# Minibinder design against a 2Fe-2S cluster-binding protein

The target is a 2Fe-2S iron-sulfur cluster-binding protein from Enterobacteriaceae.

Target sequence: NDPSLRHKVIFAKSGREEIWTTDKGTLLNFGEKLGVKMPSGCRVGQCGSCSTKVIAGNVQHLNGVEPSDEGAWLTCQCIPAGDITIDA

Starting binder: SSYIKKFLRKNIKMLKKYLSEEVDRELELKRAKKHSNERLLFVFIMSLKWVKSKIAKGEIPENNYNFRHDATVGVIFGEVLLKRLN

Here is the predicted structure of the unmutated complex.
């Protein structure tokens, strides 16, 4: 529970709108706990299988993991950088 | 045959119990083929670890999309590596 970071996350494909806070962890963890269908794999940024398009807004990358091409990001290694909409 | 091949065969068989038909298998295969042998093995081990952790905790609901996605990625990456080692 980190009071300094609170961001709206819209899951466009599932039709969910939720408030992310720092204690929710990565976007993958957040969506998974909410029951949102999100692709996943190694969960350490090495396989690309969690790649998900960010439709609007920006993410913050963790552990030096680079974003994927075409506006898609590895949700297992990123958190919102502000309010975002993702294709999940 | 090498220890790695035996490890892969054993654990691929286990992971195949949890395959998902919702995974884009061609996309995952394309991703797997771009990786080095070392990366494939690392991803396989991490996917296997995550899947085994969920099983050990009893967290396998019938419609657990992410669990089955993890298992399916593990199978695909593991099979690519196994073929390369033959």
């Amino acid at each position: 529970n980190d009071p300094s970071l609170r961001h709206k996350v819209i899951f466009a494909k599932s039709g969910r709108e939720e408030i992310w806070t720092t204690d929710k962890g990565t976007l993958l963890n957040f969506g998974e706990k909410l029951g949102v269908k999100m692709p996943s794999g190694c969960r350490v940024g090495q396989c690309g299988s969690c790649s998900t398009k960010v439709i609007a807004g920006n993410v913050q990358h963790l552990n030096g993991v680079e974003p994927s091409d075409e506006g898609a990001w590895l949700t297992c290694q990123c958190i919102p950088a502000g309010d975002i909409t993702i294709d999940a | 045959s090498s220890y790695i091949k035996k490890f892969l065969r054993k654990n691929i068989k286990m992971l195949k119990k949890y395959l998902s038909e919702e995974v884009d298998r061609e996309l995952e295969l394309k991703r797997a083929k771009k990786h080095s042998n070392e990366r494939l093995l690392f991803v396989f081990i991490m996917s296997l670890k995550w899947v085994k952790s969920k099983i050990a905790k009893g967290e396998i609901p019938e419609n657990n999309y992410n669990f089955r996605h993890d298992a399916t990625v593990g199978v695909i990456f593991g099979e690519v590596l196994l073929k390369r080692l033959n």

All structures and binding outcomes described here come from computation, and none has been measured.

## Helix 4 and the target's Pro39–Arg43 stretch

The first mutant carries His69→Phe in the binder's helix 4. The starting design cannot be placed reliably on the target, so His69 has no assignable partners. In this variant, the predicted interaction with the target is strengthened. The binder now settles into a defined position, with Phe69 against target Pro39 and Ser40. A nonpolar ring probably covers the proline better than a polar imidazole does. This mutant becomes the running best.

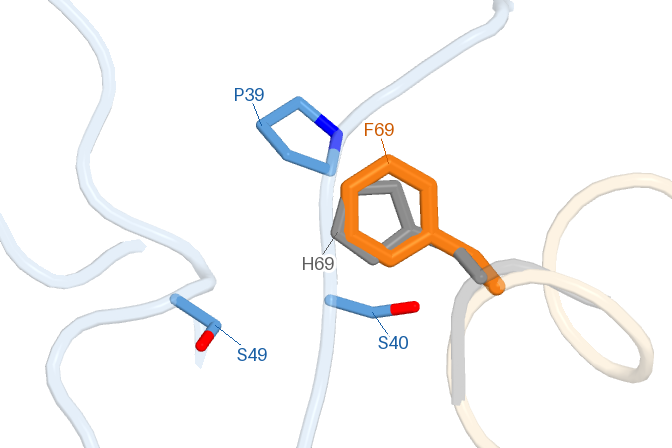
His69→Phe beside target Pro39, Ser40 and Ser49, with the old side chain in gray, the new one in orange and target residues in blue. Dashes in these pictures mark polar contacts in a single prediction; a bond that most other predictions lack is treated as absent in the text.

Asp70→Thr replaces a binder residue that hydrogen-bonds to target Ser40 and the Gly41 backbone, lies against Gly41 and forms a salt bridge with Arg43. The change may leave the binder about as potent at binding as the running best, according to the prediction. Thr70 hydrogen-bonds to target Ser40 and Arg43 and still touches Gly41. Binder Asn66 gains contacts with target Glu32 and Met38, while binder His35 loses its bond to the target's Cys47 backbone. Gains and losses may cancel, and Asp70 stays for now.

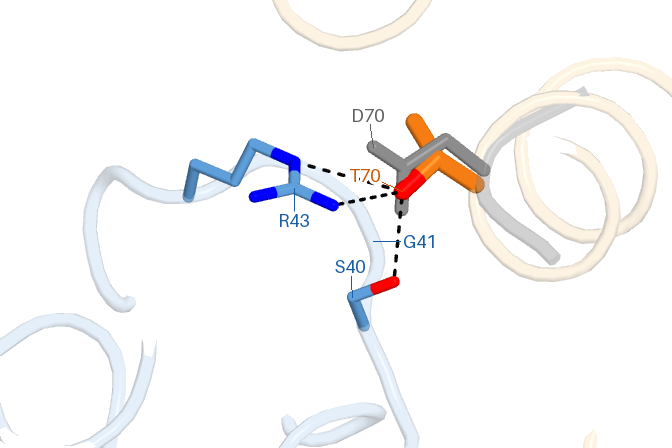
Asp70→Thr with target Ser40, Gly41 and Arg43.

Phe69→Tyr adds a hydroxyl to the binder ring that covers target Pro39 and Ser40. Predicted binding under this change is roughly preserved. Tyr69 touches the same residues, and the hydroxyl brings no evident benefit in this background. Phe69 is retained.

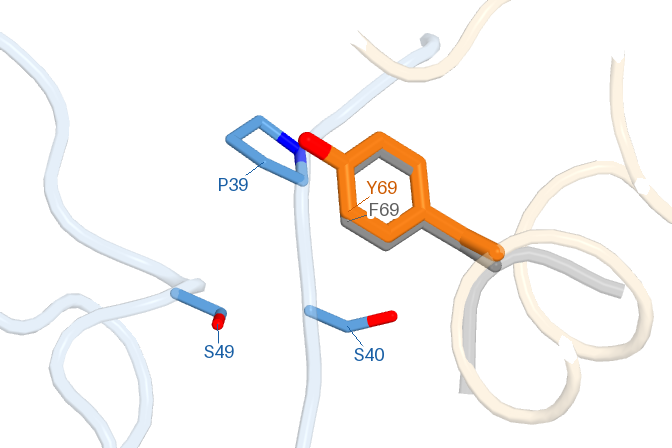
Phe69→Tyr near target Pro39, Ser40 and Ser49.

## Along the target's Lys37–Ser49 loop

Arg39→Met, in the binder's helix 3, alters a side chain that both hydrogen-bonds to target Gln46 and rests against it. Following this change, computed binding is reduced. The mutant has no dependable placement on the target. Methionine offers length but lacks arginine's hydrogen-bond donors, which suggests that the polar tip matters. Arg39 stays.

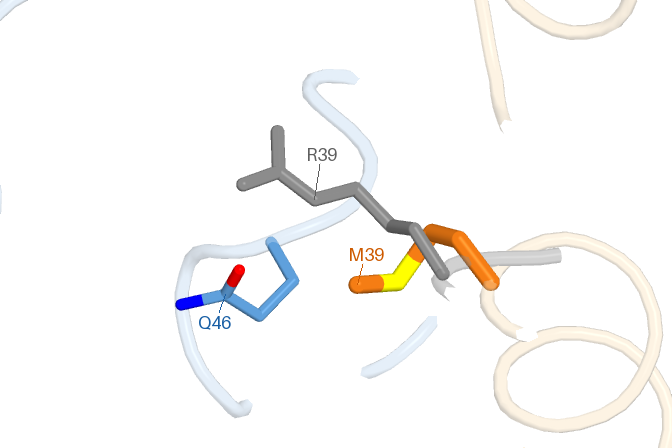
Arg39→Met beside target Gln46.

In the binder's helix 2, Glu28→Trp replaces a residue that touches target Ser49 and hydrogen-bonds to it. In this variant, the modelled interaction is greatly weakened, and the binding position becomes uncertain. Tryptophan cannot accept a hydrogen bond as a carboxylate does, and its bulk may also crowd the site. The change is dropped.

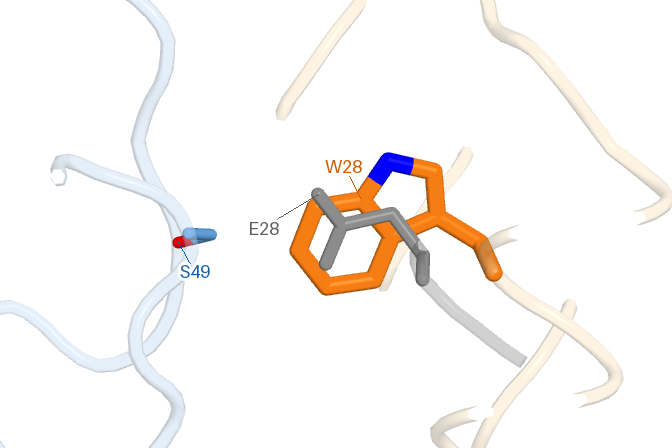
Glu28→Trp beside target Ser49.

Tyr65→Ile exchanges a helix 4 ring of the binder that lies across target Lys37 and Met38. It may render the binder far less potent than the running best, as predicted here. No reliable complex emerges. Isoleucine is hydrophobic, but its short, branched shape probably cannot replace a broad ring laid along these long side chains. Tyr65 is kept.

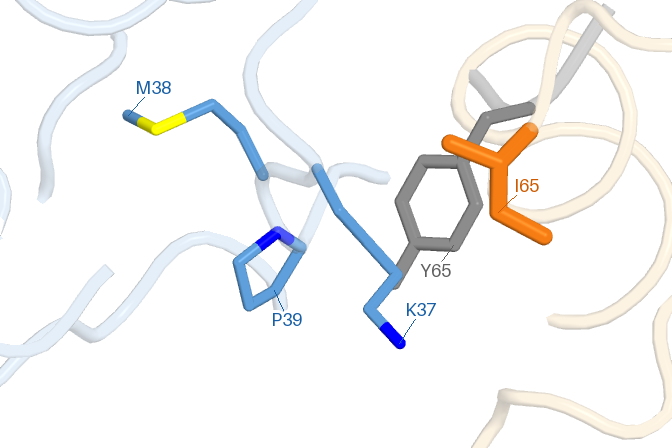
Tyr65→Ile with target Lys37, Met38 and Pro39.

Farther along the binder's helix 4, Phe77→Glu replaces a ring in contact with target Cys47. Predicted binding under this change is severely impaired, and the binder's position is unresolved. The likely cost is twofold: nonpolar cover for the cysteine is removed, and a charge arrives where it may be poorly solvated. Phe77 remains.

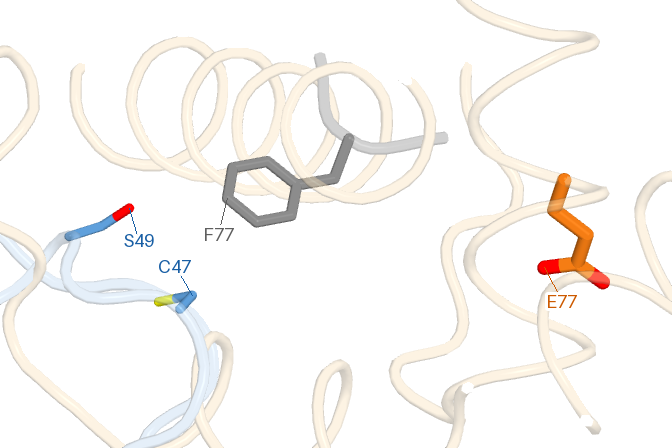
Phe77→Glu, with the variant overlaid on the earlier design's pose, near target Cys47 and Ser49.

His35→Phe falls in a binder loop, where the histidine hydrogen-bonds to the backbone of target Cys47. Following the change, computed binding is enhanced. Phe35 rests against Cys47, and binder Trp50 gains a hydrogen bond to the target's Cys42 backbone, although binder Arg31 loses touch with target Ser49. Together with the Phe77 result, this suggests that Cys47 suits nonpolar neighbours, even at the price of a hydrogen bond. The mutant becomes the running best.

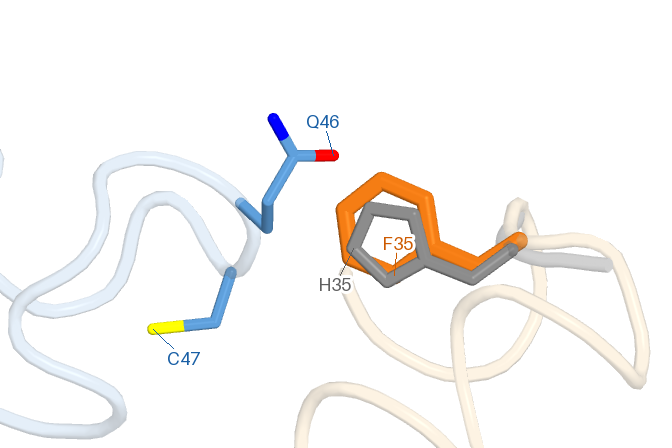
His35→Phe beside target Gln46 and Cys47.

## The first turns of helix 4

Asp70→Thr is now made in the binder carrying Phe35. As before, the aspartate engages target Ser40 and Gly41 and pairs with the charge of Arg43. In this variant, the predicted interaction is strengthened. Thr70 again hydrogen-bonds to target Ser40 and Arg43 and touches Gly41. Binder Asn66 again reaches target Glu32 and Met38, and now bonds to Ser40 through its own backbone instead of its side chain. Binder Glu22 loses a salt bridge to target Lys37, and binder Trp50 loses its bond to target Cys42.

The local contacts match those of the earlier threonine mutant, but this time there is no His35 hydrogen bond to forfeit, which may explain the different result. Thr70 joins the running best.

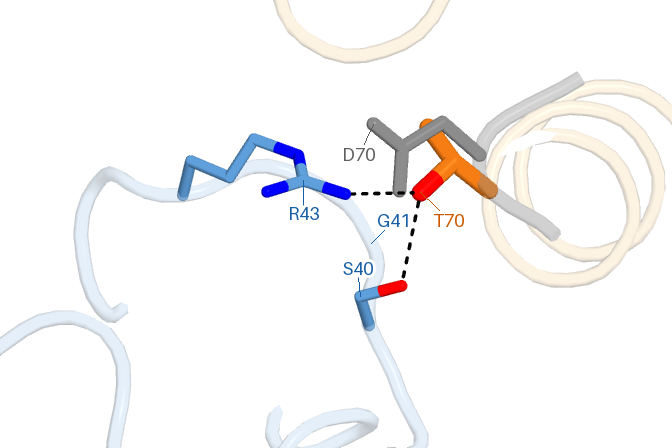
Asp70→Thr with target Ser40, Gly41 and Arg43.

Asn64→Glu changes a binder position near the start of helix 4 that makes no lasting contact with the target. The prediction is that it may make the binder more potent than the running best. Glu64 does not engage the target either, but neighbouring binder Asn63 now touches target Glu32 and hydrogen-bonds to the backbones of Glu32 and Val36. Glutamate is generally favorable near a helix's N-terminus, so it may steady this segment and position Asn63. The change is carried forward.

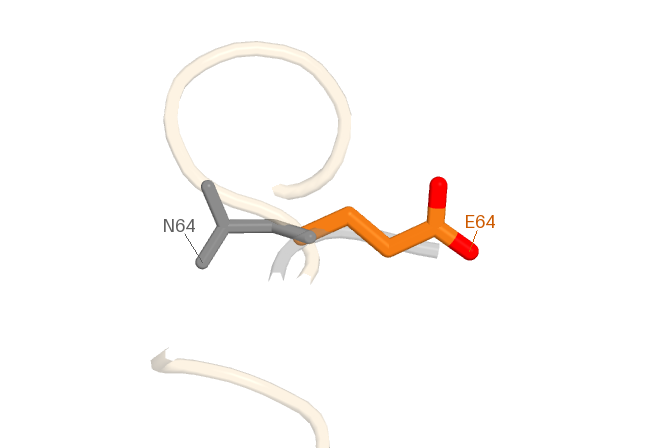
Asn64→Glu, with no target residue close enough to be drawn.

Phe69→Tyr is tried on this newer binder, where the phenylalanine still covers target Pro39 and Ser40. Modelled binding under the change is sharply impaired. Tyr69 keeps the same partners, and binder Glu22 even regains its salt bridge to target Lys37, so the contacts do not explain the loss. A substitution tolerated in one background evidently needs rechecking in another. Phe69 stays.

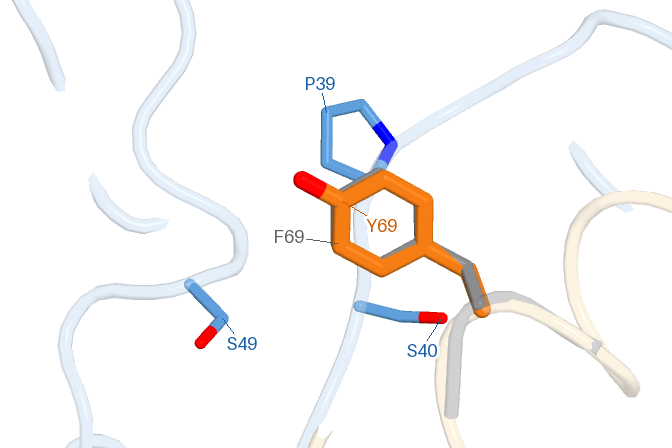
Phe69→Tyr near target Pro39, Ser40 and Ser49.

## The faces of helices 3 and 4

Met46→Lys alters a helix 3 residue of the binder that sits against target Cys42 and Val44. Following this change, predicted binding is essentially unaltered. Lys46 touches both residues, and binder Arg39 gains close contact with target Gln46. Lysine's hydrocarbon stem can probably stand in for methionine while its charged end stays exposed. The running best keeps Met46.

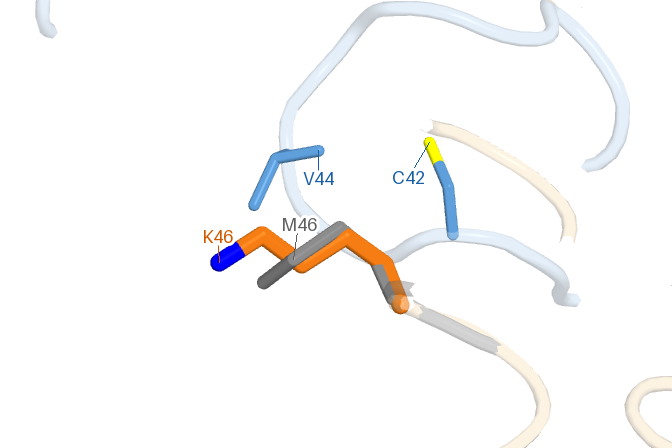
Met46→Lys with target Cys42 and Val44.

The next mutant combines Glu62→Ile, Ala71→Ser and Val73→Ile in the binder. Glu62, in a loop, only grazes target Lys33. In helix 4, Ala71 has no persistent partner on the target, while Val73 lies against target Gly41 and Ser49. In this variant, the computed interaction is strengthened. Ile62 brushes target Glu32, Lys33 and Gly35, Ser71 stays out of contact, and Ile73 keeps the valine's partners. The larger isoleucine might fill the space at position 73 better, but no change is tested alone, so none can be credited. All three enter the running best.

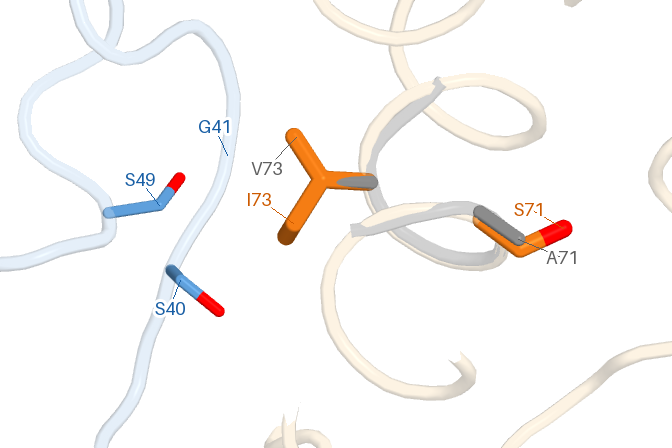
Val73→Ile and Ala71→Ser, shown with target Ser40, Gly41 and Ser49.

Arg39→Lys keeps the positive charge of a binder residue that hydrogen-bonds to both the side chain and the backbone of target Gln46. This may leave the binder less potent in the prediction than the running best. Lys39 makes only marginal contact with Gln46. Binder Phe35 now touches that glutamine, while binder Glu28 loses its snug fit against target Ser49. Charge alone seems insufficient, probably because lysine lacks the reach and spread of donors that a guanidinium group provides. Arg39 is retained.

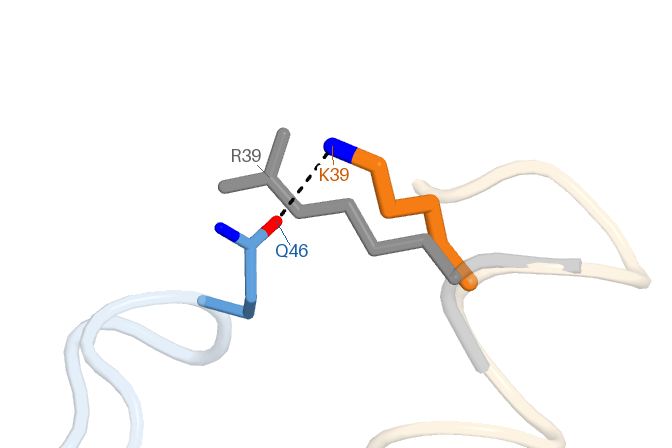
Arg39→Lys beside target Gln46.

Asn37→Pro, Arg39→Lys and Lys49→Glu are made together in the binder's helix 3. Of the original residues, only Arg39 engages the target consistently, through its bonds to Gln46. Predicted binding under these changes is heavily impaired. Lys39 again only skims target Gln46, which binder Phe35 now touches, and Pro37 and Glu49 find no stable partners. Binder Trp50 and Asn63 both lose close contact with target Glu32. The drop exceeds that of Arg39→Lys alone, so the proline, the charge reversal or both probably add to it, perhaps by disturbing the helix. None is adopted.

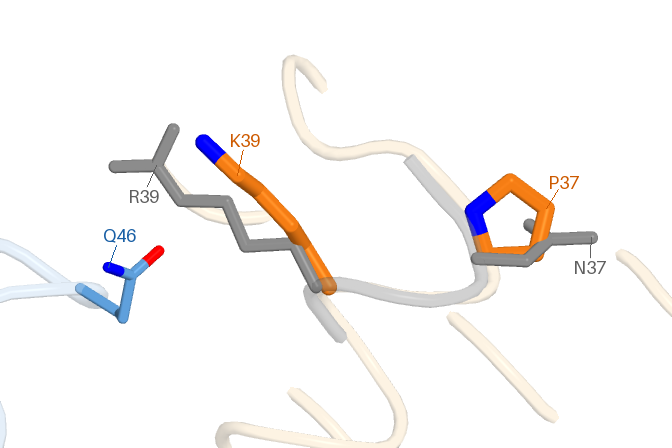
Arg39→Lys and Asn37→Pro, shown with target Gln46.

Tyr65→Ser puts a small polar group in place of the binder ring spanning target Lys37 and Met38. Following the change, modelled binding is reduced. Ser65 touches Lys37 but no longer Met38. Binder Glu22 gains a salt bridge to target Lys37, and binder Arg39 loses its bond to the side chain of target Gln46. As with isoleucine, the smaller residue apparently cannot supply the ring's coverage. Tyr65 stays.

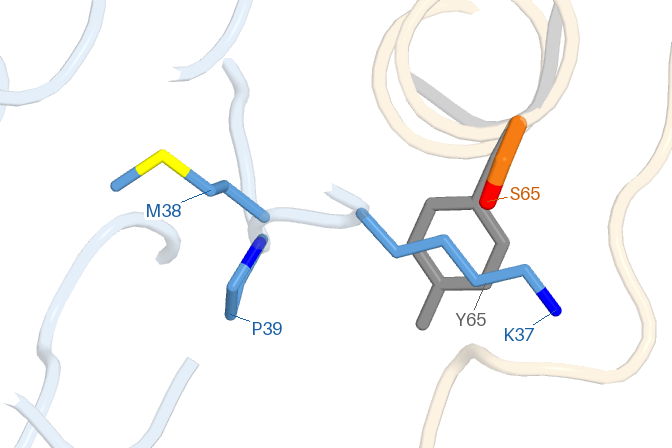
Tyr65→Ser with target Lys37, Met38 and Pro39.

Phe42→Tyr adds a hydroxyl to a helix 3 ring of the binder that rests on target Val44 and Gln46. In this variant, the predicted interaction is about the same. Tyr42 keeps both contacts, suggesting that the ring does the work and there is room for the hydroxyl. Phe42 is kept.

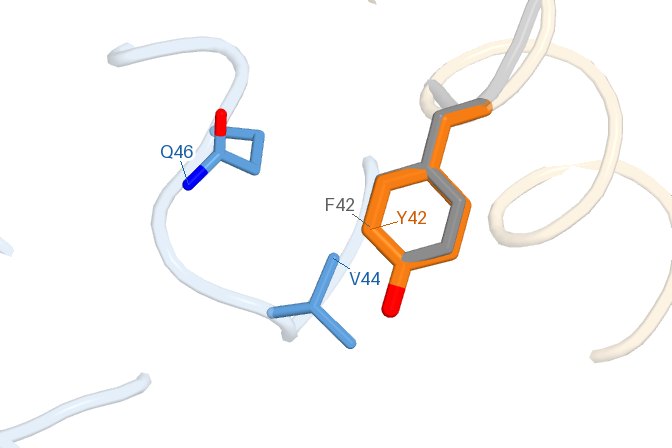
Phe42→Tyr with target Val44 and Gln46.

Arg39→Asn places a short amide at the binder position that hydrogen-bonds to the side chain and backbone of target Gln46. By prediction, it may render the binder less potent than the running best. Asn39 scarcely reaches Gln46, and binder Phe35 again comes into contact with it. Asparagine can donate hydrogen bonds but is probably too short to deliver them here. The arginine stays.

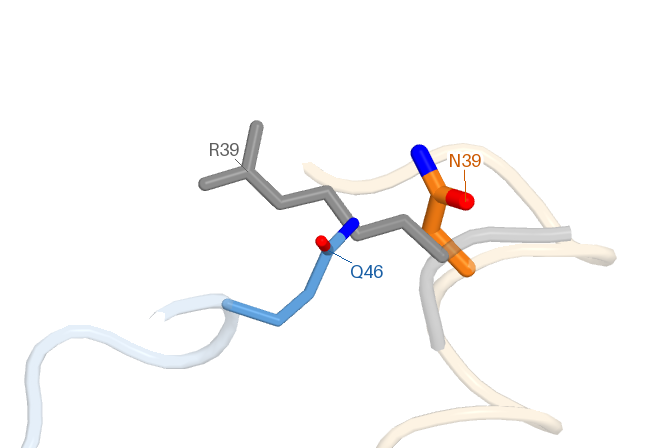
Arg39→Asn beside target Gln46.

## The assembled interface

The best design overall is the mutant that adds Glu62→Ile, Ala71→Ser and Val73→Ile to the earlier His69→Phe, His35→Phe, Asp70→Thr and Asn64→Glu. Its predicted binding is far better than that of the starting design, and its interface is modelled with confidence.

Final binder: SSYIKKFLRKNIKMLKKYLSEEVDRELELKRAKKFSNERLLFVFIMSLKWVKSKIAKGEIPINEYNFRFTSTIGVIFGEVLLKRLN

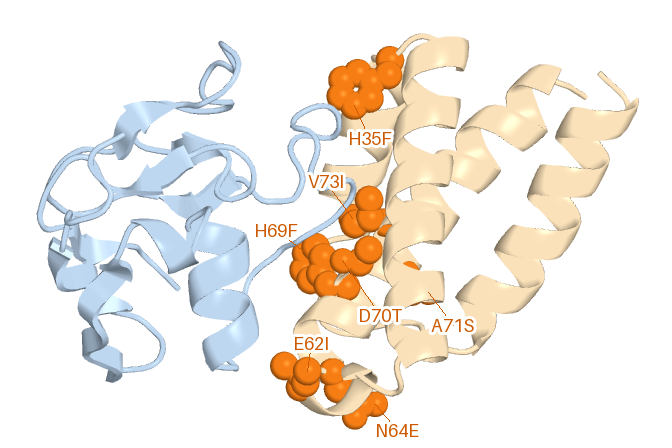
The whole final complex, with the target in pale blue, the binder in pale orange and the side chains that differ from the start as orange spheres.

## What this target wants

The predictions favor a binder that covers the target's Lys37–Ser49 loop with aromatic rings. On the binder, that means Tyr65 over target Lys37 and Met38, Phe69 over Pro39 and Ser40, and Phe35 and Phe77 against Cys47. Binder Phe42 and Met46 flank target Val44 and are more forgiving, accepting tyrosine and lysine respectively. Binder Ile73 meets target Gly41 and Ser49, though its separate benefit is untested.

Among polar contacts, the predictions favor binder Arg39 at target Gln46 and binder Glu28 at target Ser49. Once Phe35 is present, they prefer threonine to aspartate at binder position 70, facing target Ser40 and Arg43. Binder Asn63 and Asn66 bond to the target around Glu32, and Glu64 appears to help without touching it.

The computed results argue against replacing binder Arg39, even with lysine, and against a smaller residue at 65, tryptophan at 28 or glutamate at 77. Tyrosine at 69 is also best avoided, since it is neutral in an early background and very costly in a later one.